User: Which surface of the target does this minibinder cover? The target is a winged helix-turn-helix domain-containing protein from Parabacteroides.

Target sequence: MNTLSLKLSQSISQLYETLCQVGRSTFAELQRATNFQDTELCLALCSLMHENKVYQARISNTIYYILK

Starting binder: MEETAEEVAKRLIKIGKENEDLEEAEEKVRAVLKEFGKDNEEKAFEALDKAIEILKKRKEEGEGDYLEASLEGFFLTLKAFLELLQ

Folding the sequences together gives this model.
């Protein structure tokens, strides 16, 4: 595992913990809570969604990311 | 229909706004991107990038609402999916 893959694994873990602590969040709320750059947040979200740990839902005209 | 990347991007945004079921919205967006990029995959990414750019610009200009801000994130994560899963 190279340095980039290790960093992504750490970002995924941090994002997961953030969702555990904060609950249902918009993309912008996750950016503020994690202080991740767009690319880092997108890849971590993509990974968690691919693993079926997080899903997107549109609620009252806003898209949220939610732990399964 | 011969469309530019910008015209396709506007269509993607319209699909996102019109479909409250995100699975249905994603299916429709993926279908549009597949058709537009059928001869050149880079065209699909160009259209997706343009959609993201339009939404970012509208937010910077104070014109976007919560749905549009949410759609920016939706398209960014879809782009990451397409890049990651190849």
């Amino acid at each position: 595992m190279n340095t980039l893959s290790l960093k992504l694994s750490q970002s995924i873990s941090q994002l997961y913990e953030t969702l555990c602590q904060v609950g249902r969040s918009t993309f912008a709320e996750l950016q503020r809570a994690t202080n991740f750059q767009d690319t880092e947040l997108c890849l971590a979200l993509c990974s968690l969604m691919h693993e079926n740990k997080v899903y997107q839902a549109r609620i009252s005209n806003t898209i949220y990311y939610i732990l399964k | 229909m011969e469309e530019t990347a910008e015209e396709v991007a506007k269509r993607l945004i319209k699909i996102g706004k019109e479909n409250e079921d995100l699975e249905e919205a994603e299916e429709k967006v993926r279908a549009v991107l597949k058709e537009f990029g059928k001869d050149n995959e880079e065209k699909a990414f160009e259209a997706l990038d343009k959609a993201i750019e339009i939404l970012k610009k509208r937010k910077e200009e104070g014109e976007g609402d919560y749905l549009e801000a949410s759609l920016e994130g939706f398209f960014l994560t879809l782009k990451a999916f397409l890049e990651l899963l190849q």

Reply: It covers a helical face, including target Phe27, Asp38, Cys46 and His50, and the neighboring strands bearing Gln56, Arg58 and Ile63. All structures and binding effects here are model predictions, so experiments might disagree. Each variant is compared with the template, the best design so far.

User: Take binder mutations p.Gly16Glu, p.Ser70Leu and p.Thr77Tyr. Gly16's backbone hydrogen-bonds to target Arg58, Ser70 to the Ile63 backbone, and Thr77 to Gln56. Which is predicted to bind more tightly, variant or template?

Reply: The template, by far. The variant has no reliable placement on the target. Larger side chains may crowd the interface, but no single mutation can be blamed.

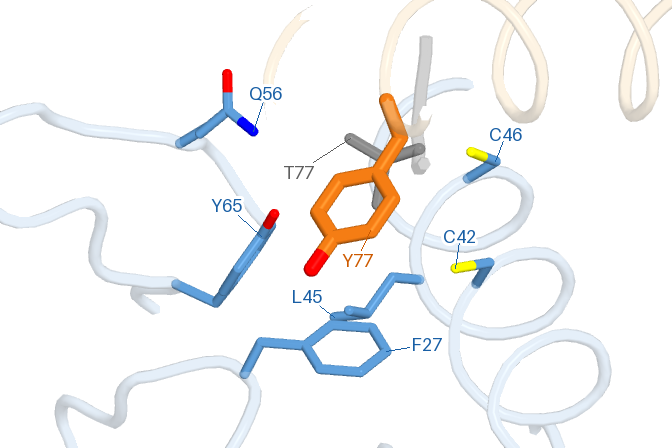
Binder p.Thr77Tyr near target Phe27, Leu45 and Gln56, with the old side chain gray, the new one orange and target residues blue. Each close-up shows one of several predicted models, with close polar atoms joined by dashes; the text counts only contacts that most of the models share.

User: Binder Leu67 rests against target Arg58 and Asn61, sharing a backbone hydrogen bond with the latter. Does p.Leu67Phe weaken or strengthen the predicted grip?

Reply: It weakens it greatly, leaving the binding arrangement uncertain. Both residues are hydrophobic, so this spot probably needs leucine's shape as well as its greasiness.

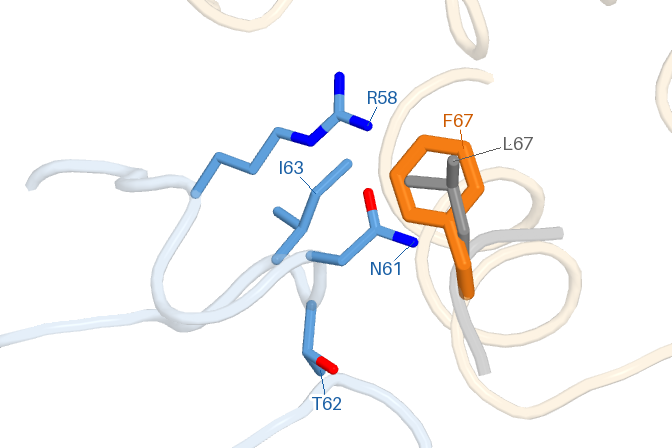
Binder p.Leu67Phe beside target Arg58 and Asn61.

User: Binder Leu85 only grazes target His50. Does p.Leu85Tyr improve predicted recognition?

Reply: Yes, greatly, and this variant becomes the template. Tyr85 lies against target Cys46 and His50, while binder Leu76 now reaches target Asp38 and Ala80 reaches Leu43. The broad ring likely covers surface that leucine misses, helping seat the binder's last helix.

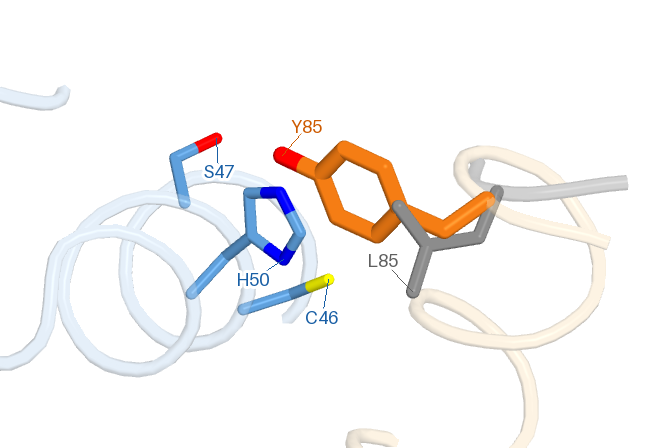
Binder p.Leu85Tyr beside target Cys46, Ser47 and His50.

User: Consider p.Lys56Glu, p.Glu72Lys and p.Phe74Gln. Binder Lys56 forms a salt bridge with target Asp38, Glu72 sits near that same acid, and Phe74 contacts target Gln56 and Ile63. Which should bind more tightly, variant or template?

Reply: The template, by a wide predicted margin. No dependable complex emerges. Losing the salt bridge and the aromatic ring may outweigh any relief of repulsion at position 72.

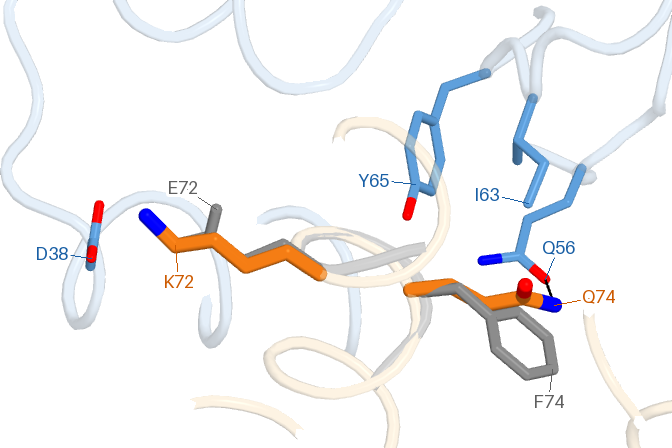
Binder p.Phe74Gln and p.Glu72Lys with target Asp38, Gln56 and Ile63.

User: Binder Leu71 brushes target Ile63, Leu84 contacts Leu43, and Tyr85 covers Cys46 and His50. Do p.Leu71Ile, p.Leu84Pro and p.Tyr85Arg weaken or strengthen the modelled grip?

Reply: They weaken it sharply, and the binder's position becomes unclear. Proline may break the end of the helix just where the tyrosine ring is lost, though these effects cannot be separated.

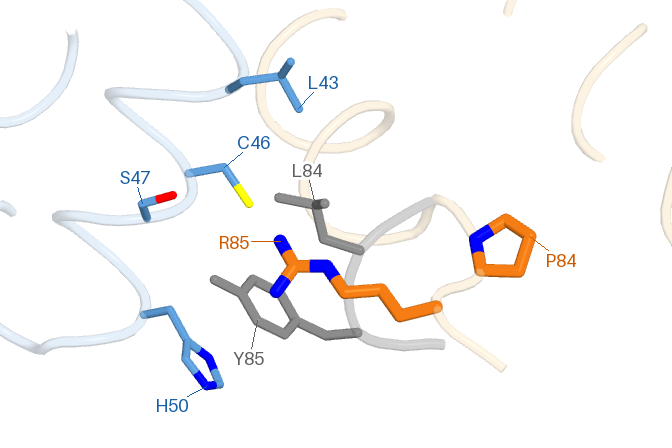
Binder p.Tyr85Arg and p.Leu84Pro, overlaid on the template's pose, near target Leu43, Cys46 and His50.

User: Do p.Leu22Pro, p.Leu76Lys and p.Thr77Ile improve predicted recognition? Binder Leu22 touches target Gln56, Ala57, Arg58 and Ile63. Leu76 touches Phe27 and Asp38, and Thr77 now touches Cys46 and Met49.

Reply: Yes, and all three enter the template. Pro22 keeps leucine's partners, Lys76 replaces binder Lys56 in the salt bridge with target Asp38, and Ile77 nestles among target Phe27, Cys42, Leu45, Cys46 and Tyr65. Binder Glu26 also gains a hydrogen bond to target Gln56, and Glu72 no longer crowds Asp38. Pairing a charge and filling a hydrophobic patch plausibly share the credit.

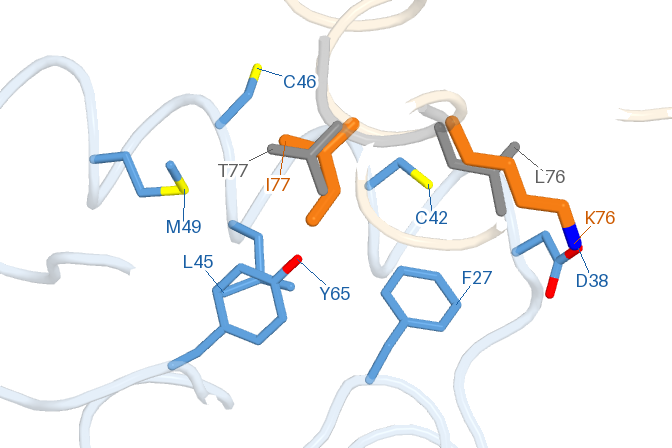
Binder p.Thr77Ile and p.Leu76Lys with target Phe27, Asp38, Leu45 and Tyr65.

User: Take p.Gly73Phe, p.Lys76His and p.Tyr85Leu. Binder Gly73 skims target Phe27 and Tyr65, Lys76 pairs with Asp38, and Tyr85 covers Cys46 and His50. Is the variant or the template expected to bind more tightly?

Reply: The template, by a lot, and the variant cannot be placed with confidence. Phenylalanine may not fit in glycine's space, histidine is mostly uncharged, and leucine undoes the earlier gain at position 85.

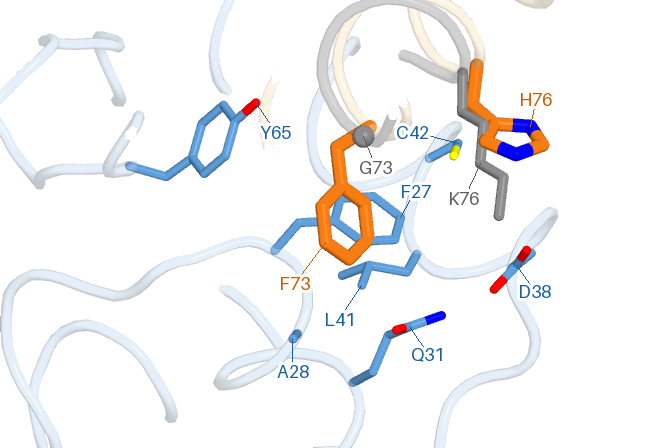
Binder p.Gly73Phe and p.Lys76His, overlaid on the template's pose, near target Phe27, Asp38 and Tyr65.

User: Binder Glu26 hydrogen-bonds to target Gln56, Tyr66 lightly touches Asn61 and Thr62, and Tyr85 still covers Cys46 and His50. Do p.Glu26Lys, p.Tyr66Arg and p.Tyr85Trp weaken or strengthen the predicted grip?

Reply: Neither, so the template stays. Lys26 gives up its hydrogen bond and binder Pro22 loses target Ile63, while Arg66 bonds to target Thr62 and Trp85 keeps tyrosine's partners. Small gains and losses may cancel.

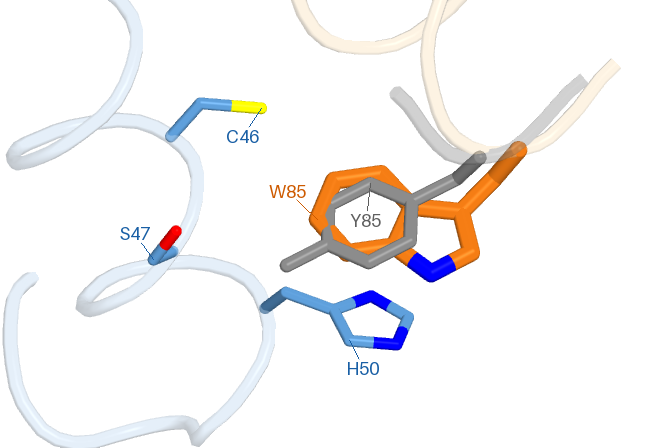
Binder p.Tyr85Trp beside target Cys46, Ser47 and His50.

User: Binder Phe74 lies against target Gln56 and Ile63. Does p.Phe74Arg improve computed recognition?

Reply: No, it worsens greatly. Arg74 hydrogen-bonds to Gln56 and still touches Ile63, but binder Pro22, Glu26 and Ser70 lose contacts with the target. A flexible, charged chain probably cannot replace a ring that supports the surrounding interface.

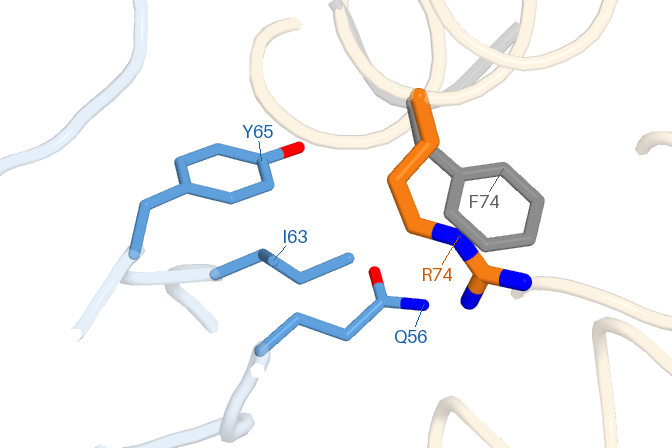
Binder p.Phe74Arg with target Gln56, Ile63 and Tyr65.

User: Binder Glu20, in a loop, makes a salt bridge with target Arg58. Which is predicted to bind more tightly, the p.Glu20Gln variant or the template?

Reply: They look equivalent, and Glu20 stays. Gln20 makes only slight contact with Arg58. The salt bridge seems dispensable, perhaps because binder backbone groups already hold that arginine.

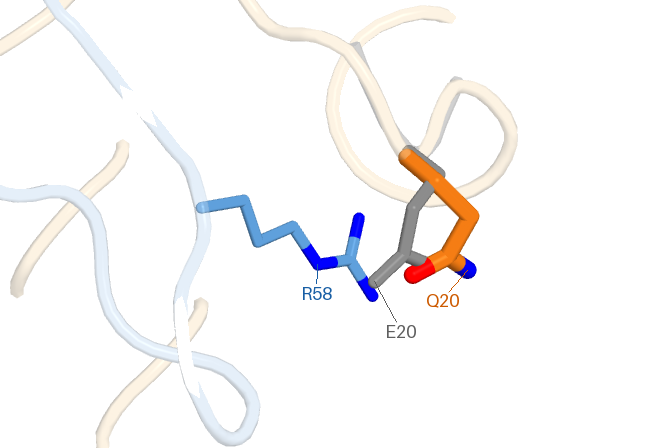
Binder p.Glu20Gln beside target Arg58.

User: Binder Lys57 has no consistent target partner, Gly73 skims target Phe27 and Tyr65, and Phe81 contacts Cys46 and His50. Do p.Lys57Glu, p.Gly73Ala and p.Phe81Tyr weaken or strengthen the expected grip?

Reply: They strengthen it, and all three join the template. Ala73 settles against target Phe27, Tyr81 adds a hydrogen bond to His50, and Tyr85 now touches and bonds to target Ser47. Glu57 still lacks a steady partner. An added methyl and hydroxyl likely refine the fit, though neither is tested alone.

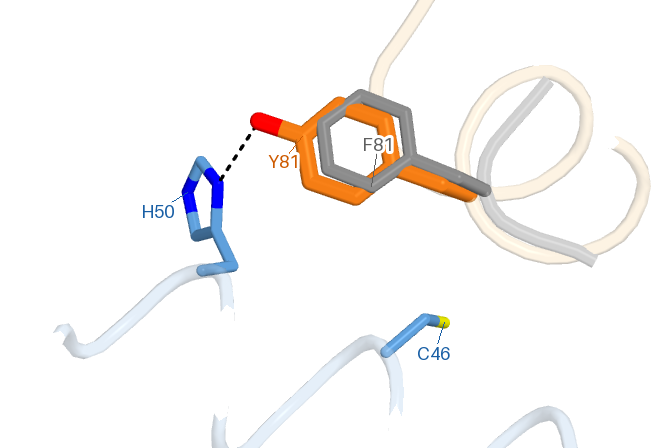
Binder p.Phe81Tyr with target Cys46 and His50.

User: Do p.Asn19Glu, p.Pro22Asn and p.Leu67Ser improve predicted recognition? Binder Asn19 hydrogen-bonds through its backbone to target Arg58, Pro22 lies along Gln56 to Arg58 and Ile63, and Leu67 contacts Arg58 and Asn61.

Reply: No, it falls steeply. Glu19 keeps the backbone bond and Asn22 bonds to target Gln56 and Arg58, but Asn22 loses Ala57 and Ile63, and Ser67 retains only Asn61. Binder Lys17, Glu20 and Glu26 lose polar links too. New hydrogen bonds apparently cannot make up for the lost nonpolar cover.

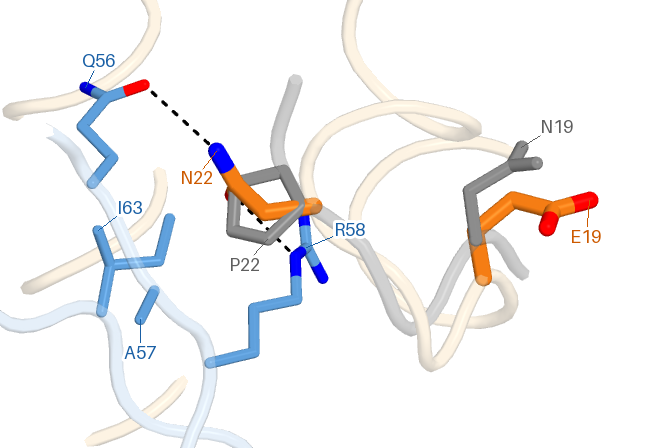
Binder p.Pro22Asn and p.Asn19Glu with target Gln56, Ala57, Arg58 and Ile63.

User: Consider p.Leu67Glu, p.Phe74Thr and p.Ile77Met. Binder Leu67 contacts target Arg58 and Asn61, Phe74 contacts Gln56 and Ile63, and Ile77 fills the patch around Leu45. Which has the tighter modelled binding, variant or template?

Reply: The template, by far. Glu67 forms a salt bridge with target Arg58 but loses the backbone bond to Asn61, and binder Glu20 loses its own bridge. Thr74 hardly reaches the target, and Met77 misses target Tyr65. Poorer hydrophobic packing probably dominates.

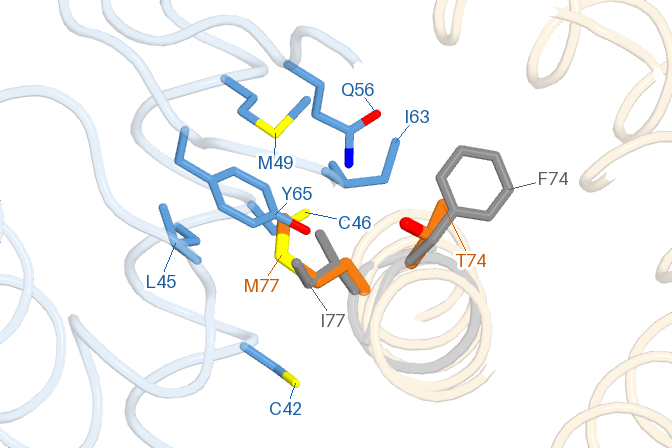
Binder p.Ile77Met and p.Phe74Thr with target Leu45, Gln56, Ile63 and Tyr65.

User: Binder Gly16 offers its backbone to target Arg58, Pro22 lies along Gln56 to Arg58, and Ile77 reaches Phe27, Cys42, Leu45, Cys46 and Tyr65. Do p.Gly16Ala, p.Pro22Thr and p.Ile77Trp weaken or strengthen the predicted grip?

Reply: They weaken it. Ala16 keeps its bond and Thr22 adds one to the target Gln56 backbone, but binder Asn19, Glu20 and Glu26 lose polar links. Trp77 shifts toward target Met49 and Gln56, leaving Phe27, Cys42 and Tyr65. It may be too bulky, although the other mutations could contribute.

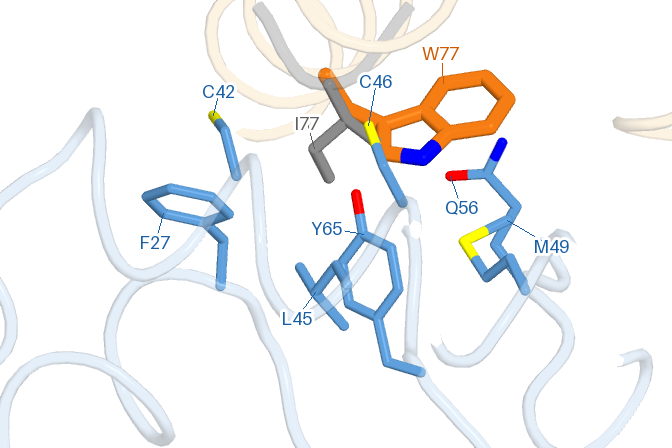
Binder p.Ile77Trp among target Phe27, Leu45, Met49, Gln56 and Tyr65.

User: Does p.Gly16Asp alone improve predicted recognition, given that backbone bond from binder Gly16 to target Arg58?

Reply: No, it worsens. The bond survives, so the contacts do not explain this. Glycine may allow a backbone turn at the end of the binder's first helix that other residues adopt less easily.

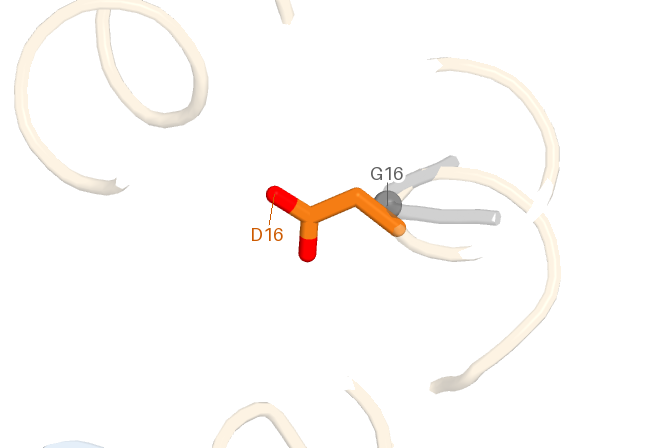
Binder p.Gly16Asp, with no target residue close enough to be drawn.

User: Take p.Leu67Gly, p.Lys76Glu and p.Tyr85Phe. Binder Leu67 contacts target Arg58 and Asn61, Lys76 pairs with Asp38, and Tyr85 hydrogen-bonds to Ser47. Is the variant or the template predicted to bind more tightly?

Reply: The template, by a large margin. Gly67 scarcely touches target Asn61, and Glu76 loses the salt bridge and only brushes Cys42. Phe85 keeps its ring contacts without the hydrogen bond. Removing leucine and placing an acid near target Asp38 are the likeliest costs.

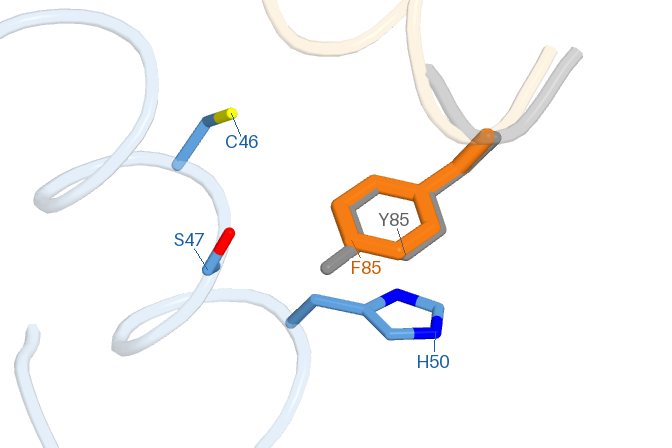
Binder p.Tyr85Phe beside target Cys46, Ser47 and His50.

User: Binder Tyr85 covers target Cys46, Ser47 and His50, bonding to the serine. Does p.Tyr85Trp alone weaken or strengthen the computed grip?

Reply: Neither, and tyrosine stays. Trp85 covers the same residues without the hydrogen bond, suggesting that a broad aromatic surface matters more than the hydroxyl.

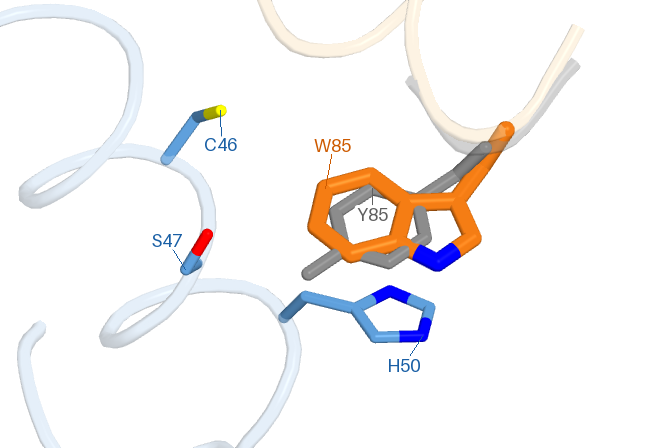
Binder p.Tyr85Trp against target Cys46, Ser47 and His50.

User: Binder Tyr66 lightly touches target Asn61 and Thr62. Does p.Tyr66Arg alone improve predicted recognition?

Reply: No, it is essentially unaffected, and the template stands. Arg66 only brushes target Ser60, Asn61 and Thr62, so this edge position probably contributes little.

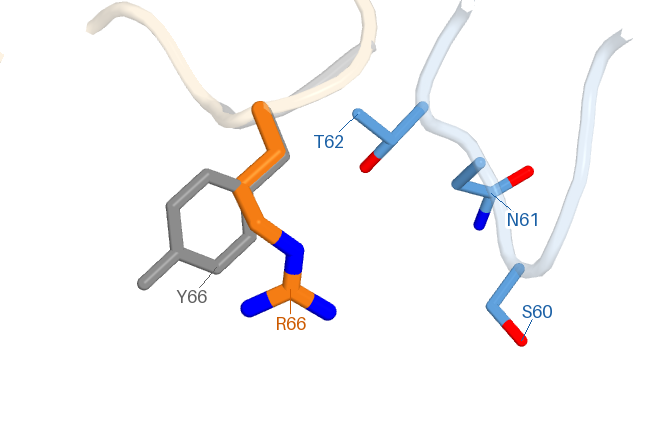
Binder p.Tyr66Arg near target Ser60, Asn61 and Thr62.

User: Which design is best overall?

Reply: The current template, which has a confidently modelled interface and is predicted to bind far better than the start. It carries p.Leu22Pro, p.Lys57Glu, p.Gly73Ala, p.Leu76Lys, p.Thr77Ile, p.Phe81Tyr and p.Leu85Tyr.

Final binder: MEETAEEVAKRLIKIGKENEDPEEAEEKVRAVLKEFGKDNEEKAFEALDKAIEILKERKEEGEGDYLEASLEAFFKILKAYLELYQ

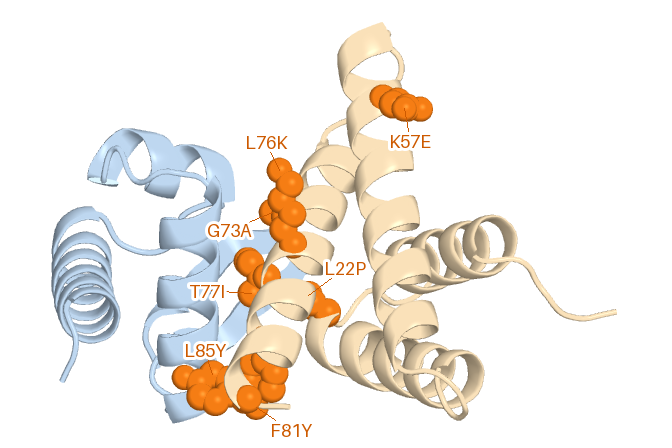
The final complex, with the target pale blue, the binder pale orange and side chains that differ from the start as orange spheres.

User: What does this target want from a binder?

Reply: The predictions favor a closely fitted, largely hydrophobic last helix. Single mutations support leucine at binder position 67 against target Arg58 and Asn61, phenylalanine at 74 over Gln56 and Ile63, and tyrosine or tryptophan at 85 over Cys46 and His50. They also support glycine at 16, where the binder's backbone holds target Arg58.

Combined mutations suggest proline at binder position 22 against the target's strands, alanine at 73 beside Phe27, lysine at 76 facing Asp38, isoleucine at 77 in the hydrophobic patch, and tyrosine at 81 bonding to His50. Binder positions 20 and 66 look tolerant.

The predictions argue against replacing Leu67 or Phe74, even to gain a hydrogen bond or salt bridge. Less certainly, they disfavor bulky rings at 73 or 77, an acid at 76, and proline at 84.